Nanobody edits against a VRR-NUC domain-containing protein

The starting design was a nanobody that sat against helices and adjoining loops of a VRR-NUC domain-containing protein from Lactobacillales, using its framework as well as its CDRs. All structures and binding outcomes here were computed, and none was measured.

Target sequence: MQIENDIENYLIKKVELLGGLCMKFVSPGRRGVPDRIILIDGKTFFVELKRPGGVLRKDQLKMKEKFEKQGISVYVVETKQKADVLLTVIQQ

Starting design: QVQLQESGGGLVQPGGSLRLSCAASGRIGSNYVMSWFRQAPGKEREFVAVARWSDGATFYADSVQGRFTVSRDDAKNTVYLQMNSLKPEDTAVYYCAIRRISGSLNSITYWGQGTQVTVSA

Backbone model:
């Protein structure tokens, strides 16, 4: 809980420093959608946040697979290290 | 348009320090971000540090937080990376990059040539 919020804030602040938007993503009536959407430099990224050791629920995993069938990745971020990997991808 | 030149790399013992410099030729506006990346042999490039030109705001990869510091000299169009408490895992080619912060698809990243940092006994 506290650790997940720390990772979320870490990611939001860095995306915004880079000039992007990191917003909550919701889809009313659908379960398991990613937690956040990142918009930066004409690119879009979806992020599922977990505390360390956390795993995707079955509805989240199914939704990630649905996104991937459409050619859209969902990044699972459960540590600051994983957030840094995403931040590297975003900057390239 | 913008050309970047890194300097300050070298061989250093574990626990040592180095300061890298990245000098920009050409105009740098307030709407730019300057970044340091590194790439070890056989590994993907990873960001190390970011500095926003407008206000000097910075952030660091978690792996270097507390050991590396980014600073800048606006008059010289130069950003610095002070690397302290160096570890063998920091061995890499370090690249400076600059990117315009844009609300459009026109963001272009300019890369330097890289400078080698080797941390070994």
């Amino acid at each position: 809980m506290q650790i997940e919020n720390d990772i979320e804030n870490y990611l939001i602040k860095k995306v915004e420093l880079l000039g992007g938007l990191c917003m909550k993503f919701v889809s009313p009536g659908r379960r398991g959608v990613p937690d956040r959407i990142i918009l930066i430099d004409g690119k879009t990224f979806f992020v599922e946040l977990k505390r360390p050791g956390g795993v995707l629920r079955k509805d989240q995993l199914k939704m990630k697979e649905k996104f991937e069938k459409q050619g859209i990745s969902v990044y699972v971020v459960e540590t600051k290290q994983k957030a840094d990997v995403l931040l590297t991808v975003i900057q390239q | 348009q913008v050309q970047l030149q890194e300097s300050g790399g070298g061989l250093v013992q574990p626990g040592g320090s180095l300061r890298l410099s990245c000098a920009a030729s050409g105009r740098i506006g307030s709407n730019y971000v300057m970044s340091w990346f590194r790439q070890a042999p056989g590994k993907e490039r990873e960001f190390v540090a970011v500095a926003r030109w407008s206000d000097g705001a910075t952030f660091y990869a978690d792996s270097v937080q507390g050991r590396f510091t980014v600073s800048r000299d606006d008059a010289k169009n130069t950003v610095y990376l002070q690397m302290n408490s160096l570890k063998p895992e920091d061995t890499a080619v370090y690249y400076c990059a600059i990117r315009r912060i844009s609300g459009s698809l026109n963001s272009i990243t300019y890369w330097g040539q890289g400078t080698q940092v080797t941390v070994s006994a």

Residues are numbered sequentially along each chain, not by an antibody scheme. In CDR2, the binder's Val50, Arg52 and Phe59 covered a helical patch made of the target's Lys14, Leu17 and Leu18. In CDR3, Arg99 formed a salt bridge with the target's Asp41 and a hydrogen bond to its Leu18 backbone, while Ser107 and Leu105 lay against the target's loop residues Asp41 and Gly42, respectively. The binder's Ser35 in CDR1 and its framework residues Phe37, Phe47 and Asp62 met the target's helix running from Lys80 to Gln91.

Step 1. The A57S/S107G substitutions were predicted to reduce affinity for the target. The binder's Ala57 had only grazed the target's Leu17, while Ser107 had rested against the target's Asp41. The variant could not be placed reliably. Glycine removes a side chain and loosens the backbone, which may have unsettled CDR3, but the two edits were not tested apart. The starting design remained the running best.

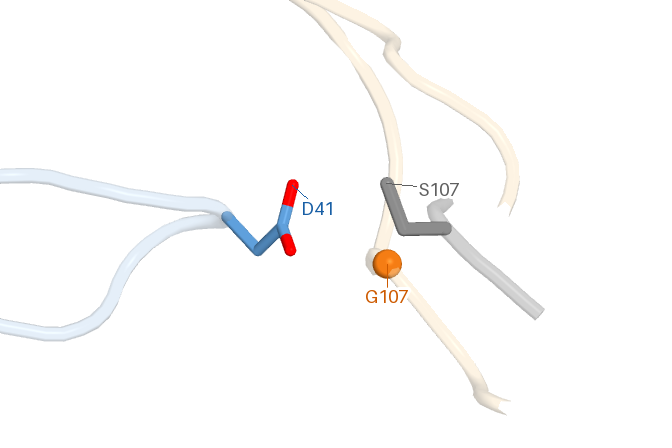
S107G beside the target's Asp41, with the old side chain in gray, the new one in orange and target residues in blue. Here and below, any dashes link polar atoms that lie close in one sampled model; only those that persist from model to model count as bonds in the text.

Step 2. R99Y/S107H — predicted call: far worse. No dependable pose emerged, and both edits were dropped. Tyrosine could not reproduce the salt bridge from the binder's Arg99 to the target's Asp41, and histidine put a ring where a small serine had met that same residue. Either could have disrupted the fit at this acidic loop.

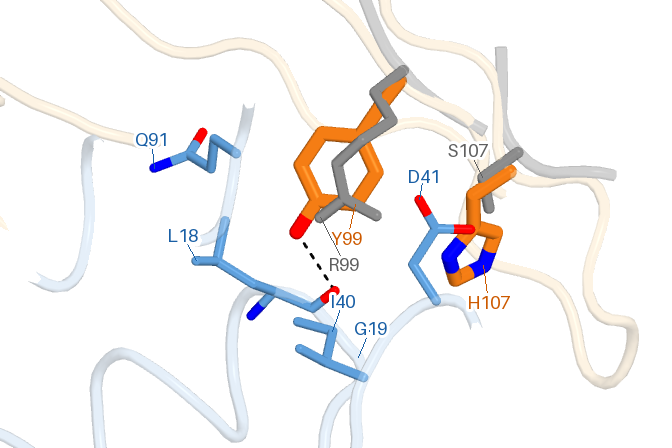
R99Y/S107H with the target's Leu18, Asp41 and Gln91.

Step 3. With I101F/T109P, the modelled binder held the target about as firmly as before. The binder's Ile101 had skimmed the target's Leu17, Leu18 and Gly19, and the larger Phe101 settled against the last two. Pro109, like the threonine it replaced, only brushed the target's Gln91. The closer hydrophobic contact came with no net gain, and the pair was not kept.

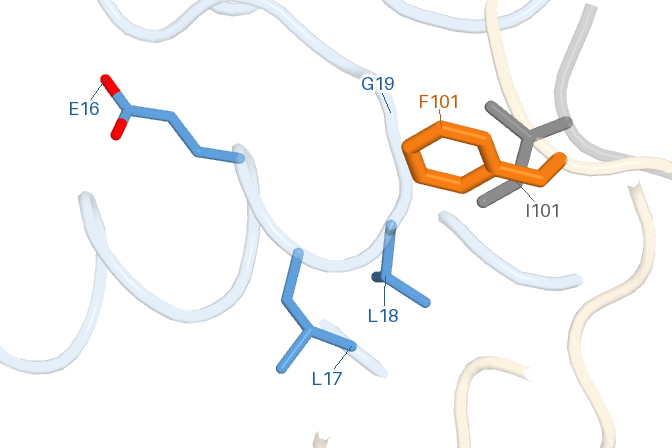
I101F near the target's Leu17, Leu18 and Gly19.

Step 4. By the model's reckoning, the R52S/I101F variant was a far weaker binder than the running best. It had no reliable pose and was discarded. Since Phe101 had been tolerated in step 3, suspicion fell on R52S. Serine is probably too short to cover the target's Leu17 as the binder's Arg52 had.

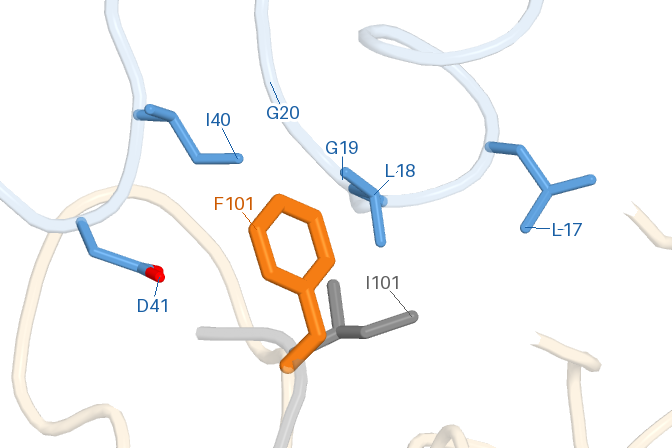
I101F laid onto the earlier design's pose, near the target's Leu17, Leu18 and Gly19.

Step 5. The S35T/L105D substitutions enhanced predicted affinity for the target. The binder's Thr35 kept the hydrogen bond that serine had made to the target's Gln91, while adding a methyl group. Asp105 gave up leucine's contact with the target's Gly42 and found no lasting partner. These contacts did not explain the gain, and neither edit could be credited alone. The variant became the running best.

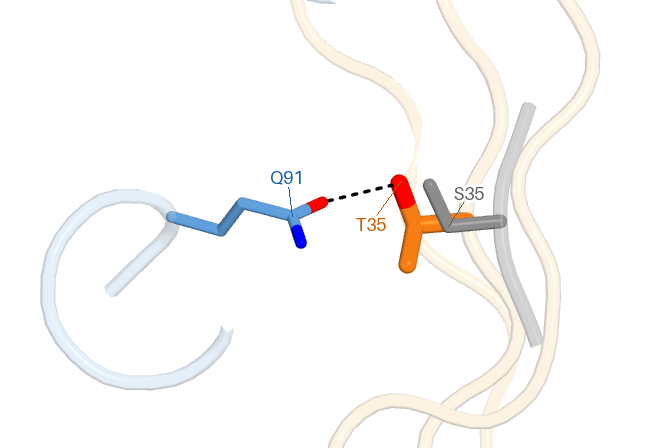
S35T beside the target's Gln91.

Step 6. R52L/I101R — computed call: far worse. The model found no convincing placement, so the pair was dropped. Leucine might have suited the target's Leu17, but it lacks the reach and polar tip of the binder's Arg52. Arg101 meanwhile brought a charge to a position bordering the target's Leu17 and Leu18. Either change could have been responsible.

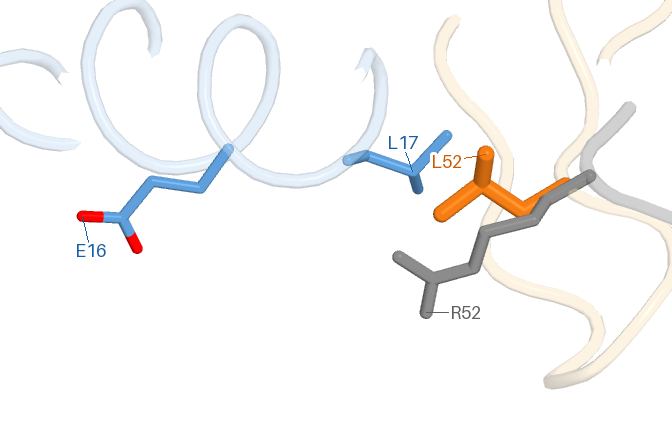
R52L laid onto the earlier design's pose, beside the target's Glu16 and Leu17.

Step 7. With F59Y/I101V, the binder was predicted to hold the target far less firmly. The binder's Phe59 had lain across the target's Lys14, Leu17 and Leu18, and tyrosine lengthened that ring by a hydroxyl. Valine shortened a side chain that had only just reached the target. With no trustworthy pose to show which small change mattered, the loss went unexplained, and neither edit was kept.

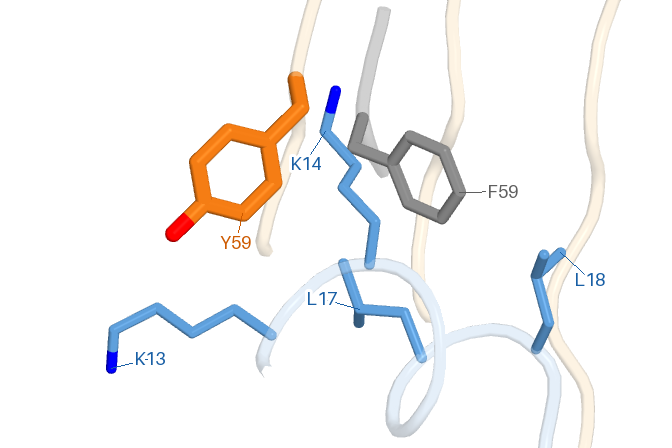
F59Y with the target's Lys14, Leu17 and Leu18.

Step 8. By the model's reckoning, the I101D variant bound far more weakly than the running best. This lone edit left no reliable pose and was rejected. The binder's Ile101 had made only light contact with the target's Leu17, Leu18 and Gly19, but a carboxylate there would probably lose water without gaining a partner. Together with the tolerated phenylalanine, this suggested a need for a sizeable nonpolar residue.

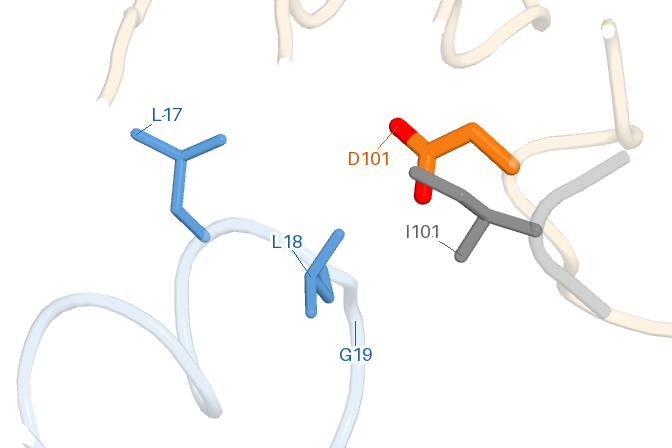
I101D laid onto the earlier design's pose, near the target's Leu17, Leu18 and Gly19.

Step 9. The R52K/R99K substitutions sharply reduced predicted affinity for the target. The binder's Arg52 had covered the target's Leu17, and Arg99 had linked the target's Asp41 and Leu18 backbone. Both lysines preserved the charge, yet the complex could not be modelled with confidence. At one or both sites, arginine's length and flat, hydrogen-bonding tip apparently mattered. Both arginines stayed.

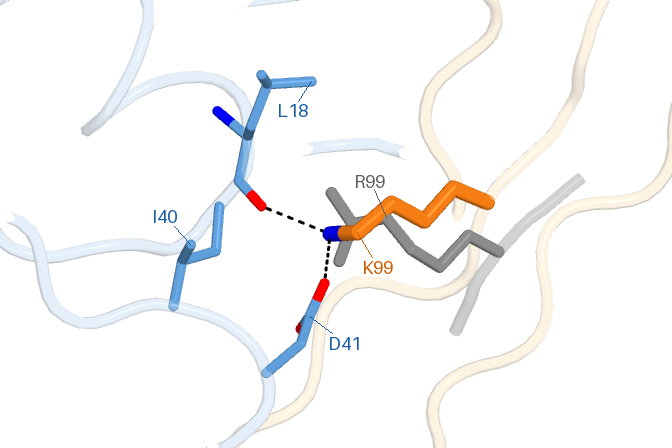
R99K with the target's Leu18, Ile40 and Asp41.

Step 10. F59Y/S107T — predicted call: far worse. In the running best, the binder's Ser107 hydrogen-bonded to the target's Asp41. Threonine retained the hydroxyl, but its methyl may have crowded that bond. Tyr59, facing the target's Lys14, Leu17 and Leu18, had also been present in step 7, so it was equally suspect. The variant lacked a dependable pose and was dropped.

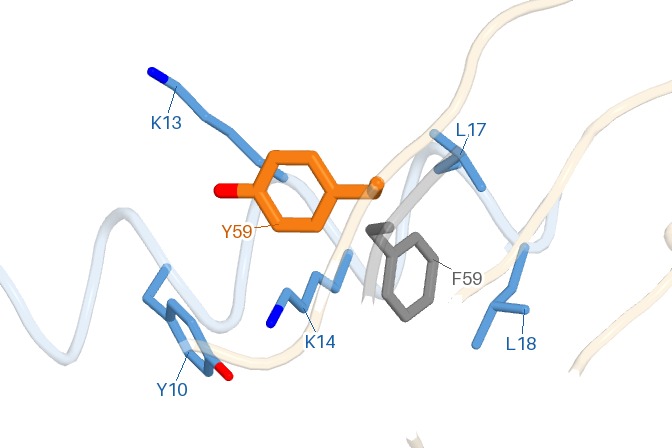
F59Y near the target's Tyr10, Lys14, Leu17 and Leu18.

Step 11. With R52Q, the modelled binder held the target far less firmly. No credible pose remained, and the edit was not kept. This step isolated the binder's Arg52, whose contact had been with the target's Leu17. Glutamine is polar but shorter and uncharged, so it probably could not replace arginine's combination of a long aliphatic stem and a guanidinium tip.

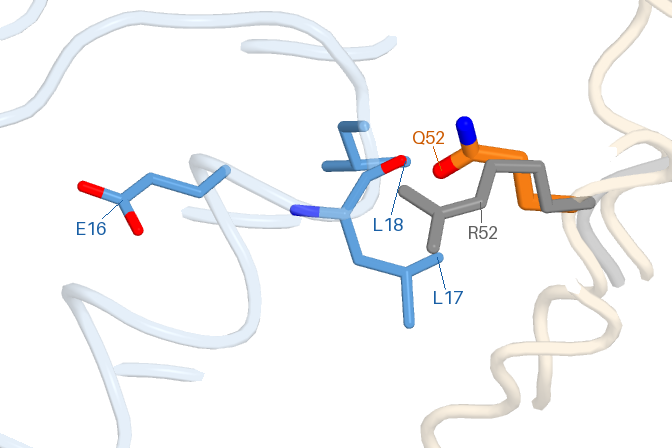
R52Q laid onto the earlier design's pose, beside the target's Glu16, Leu17 and Leu18.

Step 12. By the model's reckoning, the V33K/R52Q variant was much weaker at binding than the running best. The binder's Val33 had lightly touched the target's Leu17 and Leu18, unpromising neighbors for a lysine. However, R52Q alone had already cost the design its reliable pose, so this showed only that Lys33 did not restore it. The pair was discarded.

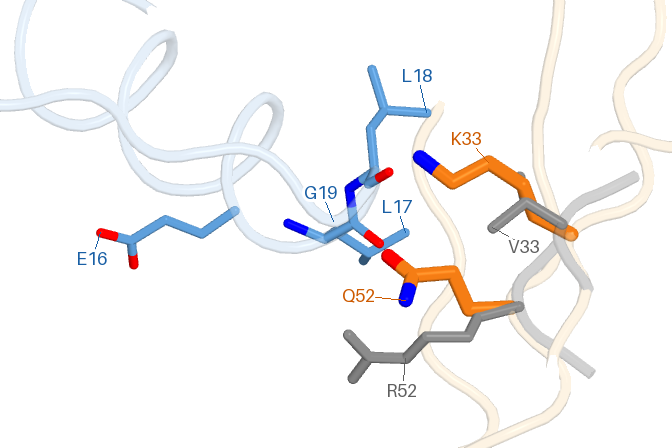
V33K/R52Q laid onto the earlier design's pose, near the target's Glu16, Leu17, Leu18 and Gly19.

Step 13. The D105S/T109I substitutions greatly enhanced predicted affinity for the target. Neither of the old binder residues had kept a steady contact. Ser105 now grazed the target's Asp41 and Gly42, and Ile109 leaned on the target's Gln92, although the binder's Val50 eased away from the target's Leu18. Removing a negative charge near the acidic loop may have helped, as may isoleucine's larger nonpolar surface. The two were carried forward together as the running best.

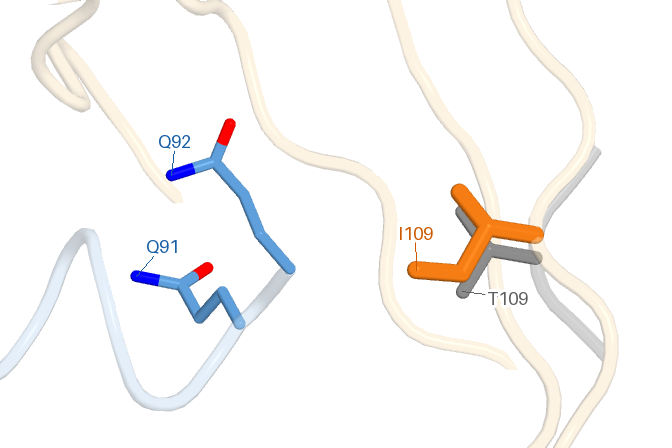
T109I beside the target's Gln91 and Gln92.

Step 14. V50N/F59Q — computed call: far worse. The binder's Val50 had been in light contact with the target's Leu18 and Gln91, and Phe59 had covered the target's Lys14, Leu17 and Leu18. Two neutral amides may have left the leucines poorly covered without offering a charge partner to the lysine. No pose could be trusted, and both edits were dropped.

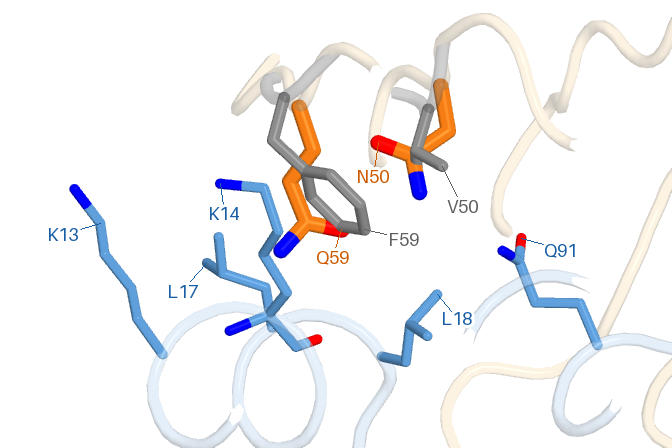
V50N/F59Q laid onto the earlier design's pose, with the target's Lys14, Leu17, Leu18 and Gln91.

Step 15. With F59D, the binder was predicted to hold the target more firmly. Asp59 gave up the ring's contact with the target's Leu18, stayed against its Lys14 and Leu17, and added a salt bridge to Lys14. That charge pairing plausibly drove the gain, though contacts also shifted elsewhere. The binder's Glu44 and Arg45 came against the target's Val85 and Thr88, respectively, and its Glu46 hydrogen-bonded to the target's Gln81. The binder's Phe37 lost contact with the target's Gln91, its Ile109 left the target's Gln92, and its Asp62 lost a backbone hydrogen bond with the target's Asp84. This variant became the running best.

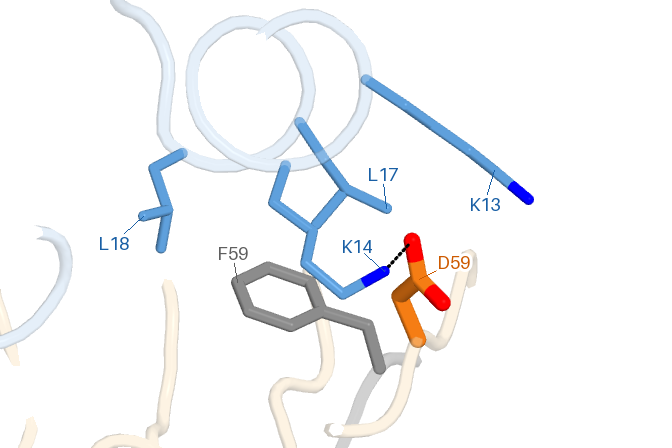
F59D with the target's Lys13, Lys14, Leu17 and Leu18.

Step 16. By the model's reckoning, the T35W/R52W variant bound far less well than the running best. The binder's Arg52 by now hydrogen-bonded to the backbone of the target's Leu17 as well as resting on that residue, while Thr35 skimmed the target's Leu18 and Gln91. Two bulky indoles probably crowded the interface, and Trp52 was unlikely to reproduce arginine's bond. The variant could not be positioned reliably and was rejected.

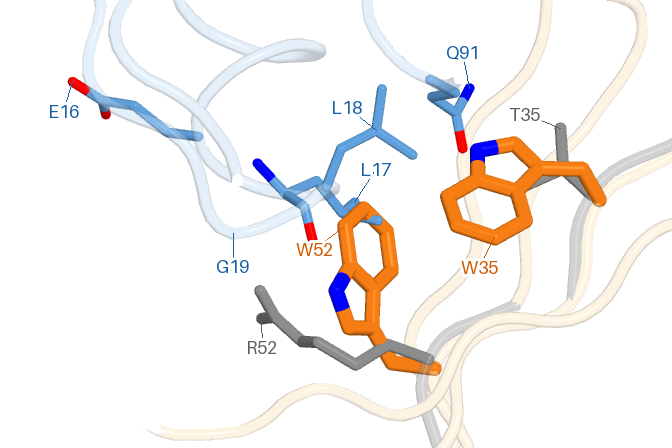
T35W/R52W laid onto the earlier design's pose, near the target's Leu17, Leu18 and Gln91.

Step 17. The R100H/S104R substitutions were roughly neutral with respect to predicted affinity. Before and after, binder position 100 only brushed the target's Asp41, and position 104 its Asp41 and Gly42. Arg104 formed no salt bridge, and the binder's Ile101 slipped off the target's Gly19. Both edited sites seemed peripheral, and the running best was unchanged.

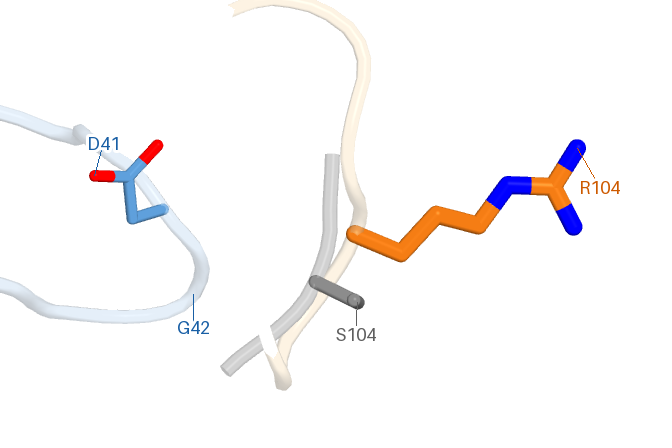
S104R near the target's Asp41 and Gly42.

Step 18. V50G/S105A — predicted call: far worse. The binder's Val50 had been seated against the target's Leu17 and Leu18, and glycine would have left a gap there. That seemed a likelier cause than losing the hydroxyl of Ser105, which only grazed the target's Asp41 and Gly42, but the edits were not separated. No reliable pose was found, and neither was kept.

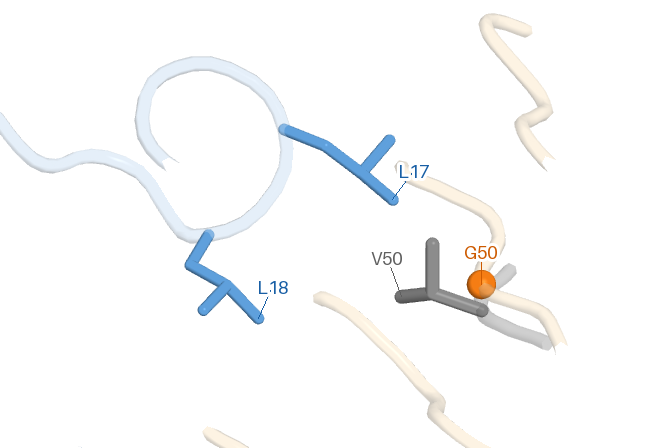
V50G beside the target's Leu17 and Leu18.

The best design overall came from step 15 and carried S35T/F59D/L105S/T109I relative to the start. It was predicted to bind far better than the starting design, with a confidently modelled interface.

Final design: QVQLQESGGGLVQPGGSLRLSCAASGRIGSNYVMTWFRQAPGKEREFVAVARWSDGATDYADSVQGRFTVSRDDAKNTVYLQMNSLKPEDTAVYYCAIRRISGSSNSIIYWGQGTQVTVSA

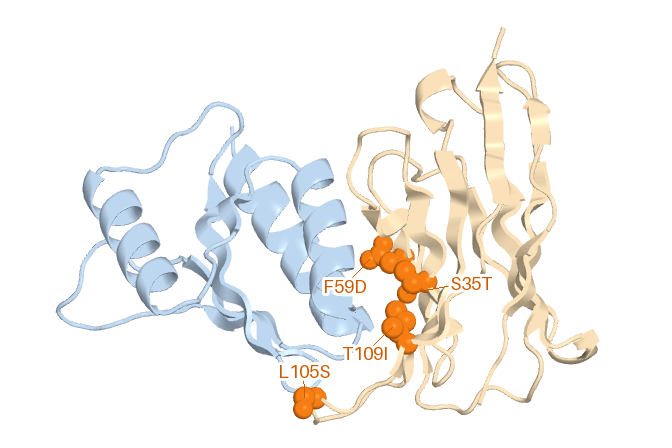
The whole final complex, with the target in pale blue, the binder in pale orange and side chains that differ from the start as orange spheres.

On the target's Leu17 and Leu18 patch, the predictions favored nonpolar cover from the binder's Val50 and Ile101, with Arg52 reaching the target's Leu17 backbone. At the patch's edge, they favored aspartate at binder position 59 to pair with the target's Lys14. At the target's Asp41, the favored partners were Arg99 for the salt bridge and a small Ser107 for a hydrogen bond, with Arg99 also bonding to the target's Leu18 backbone and Gln91. Thr35, Ser105 and Ile109 arrived in paired edits, so their individual value remained uncertain.

The binder's framework carried much of the remaining interface, though it was never edited. Phe37, Glu44, Arg45, Glu46 and Phe47 lined the target's helix from Gln81 to Thr88. The backbone of the binder's Tyr60 bonded to the target's Lys14, and its Asp62 met the target's Tyr10 and formed a salt bridge with its Lys80.

The predictions argued most directly against glutamine at binder position 52 and aspartate at 101, each tested alone. Every other variant that replaced Arg52 also fared poorly, as did all that replaced Val50, Arg99 or Ser107 or put tyrosine at 59, although those were paired edits. Overall, the predictions favored keeping the leucine patch covered and both arginines in place, and adding charge where the target offered an opposite charge within reach.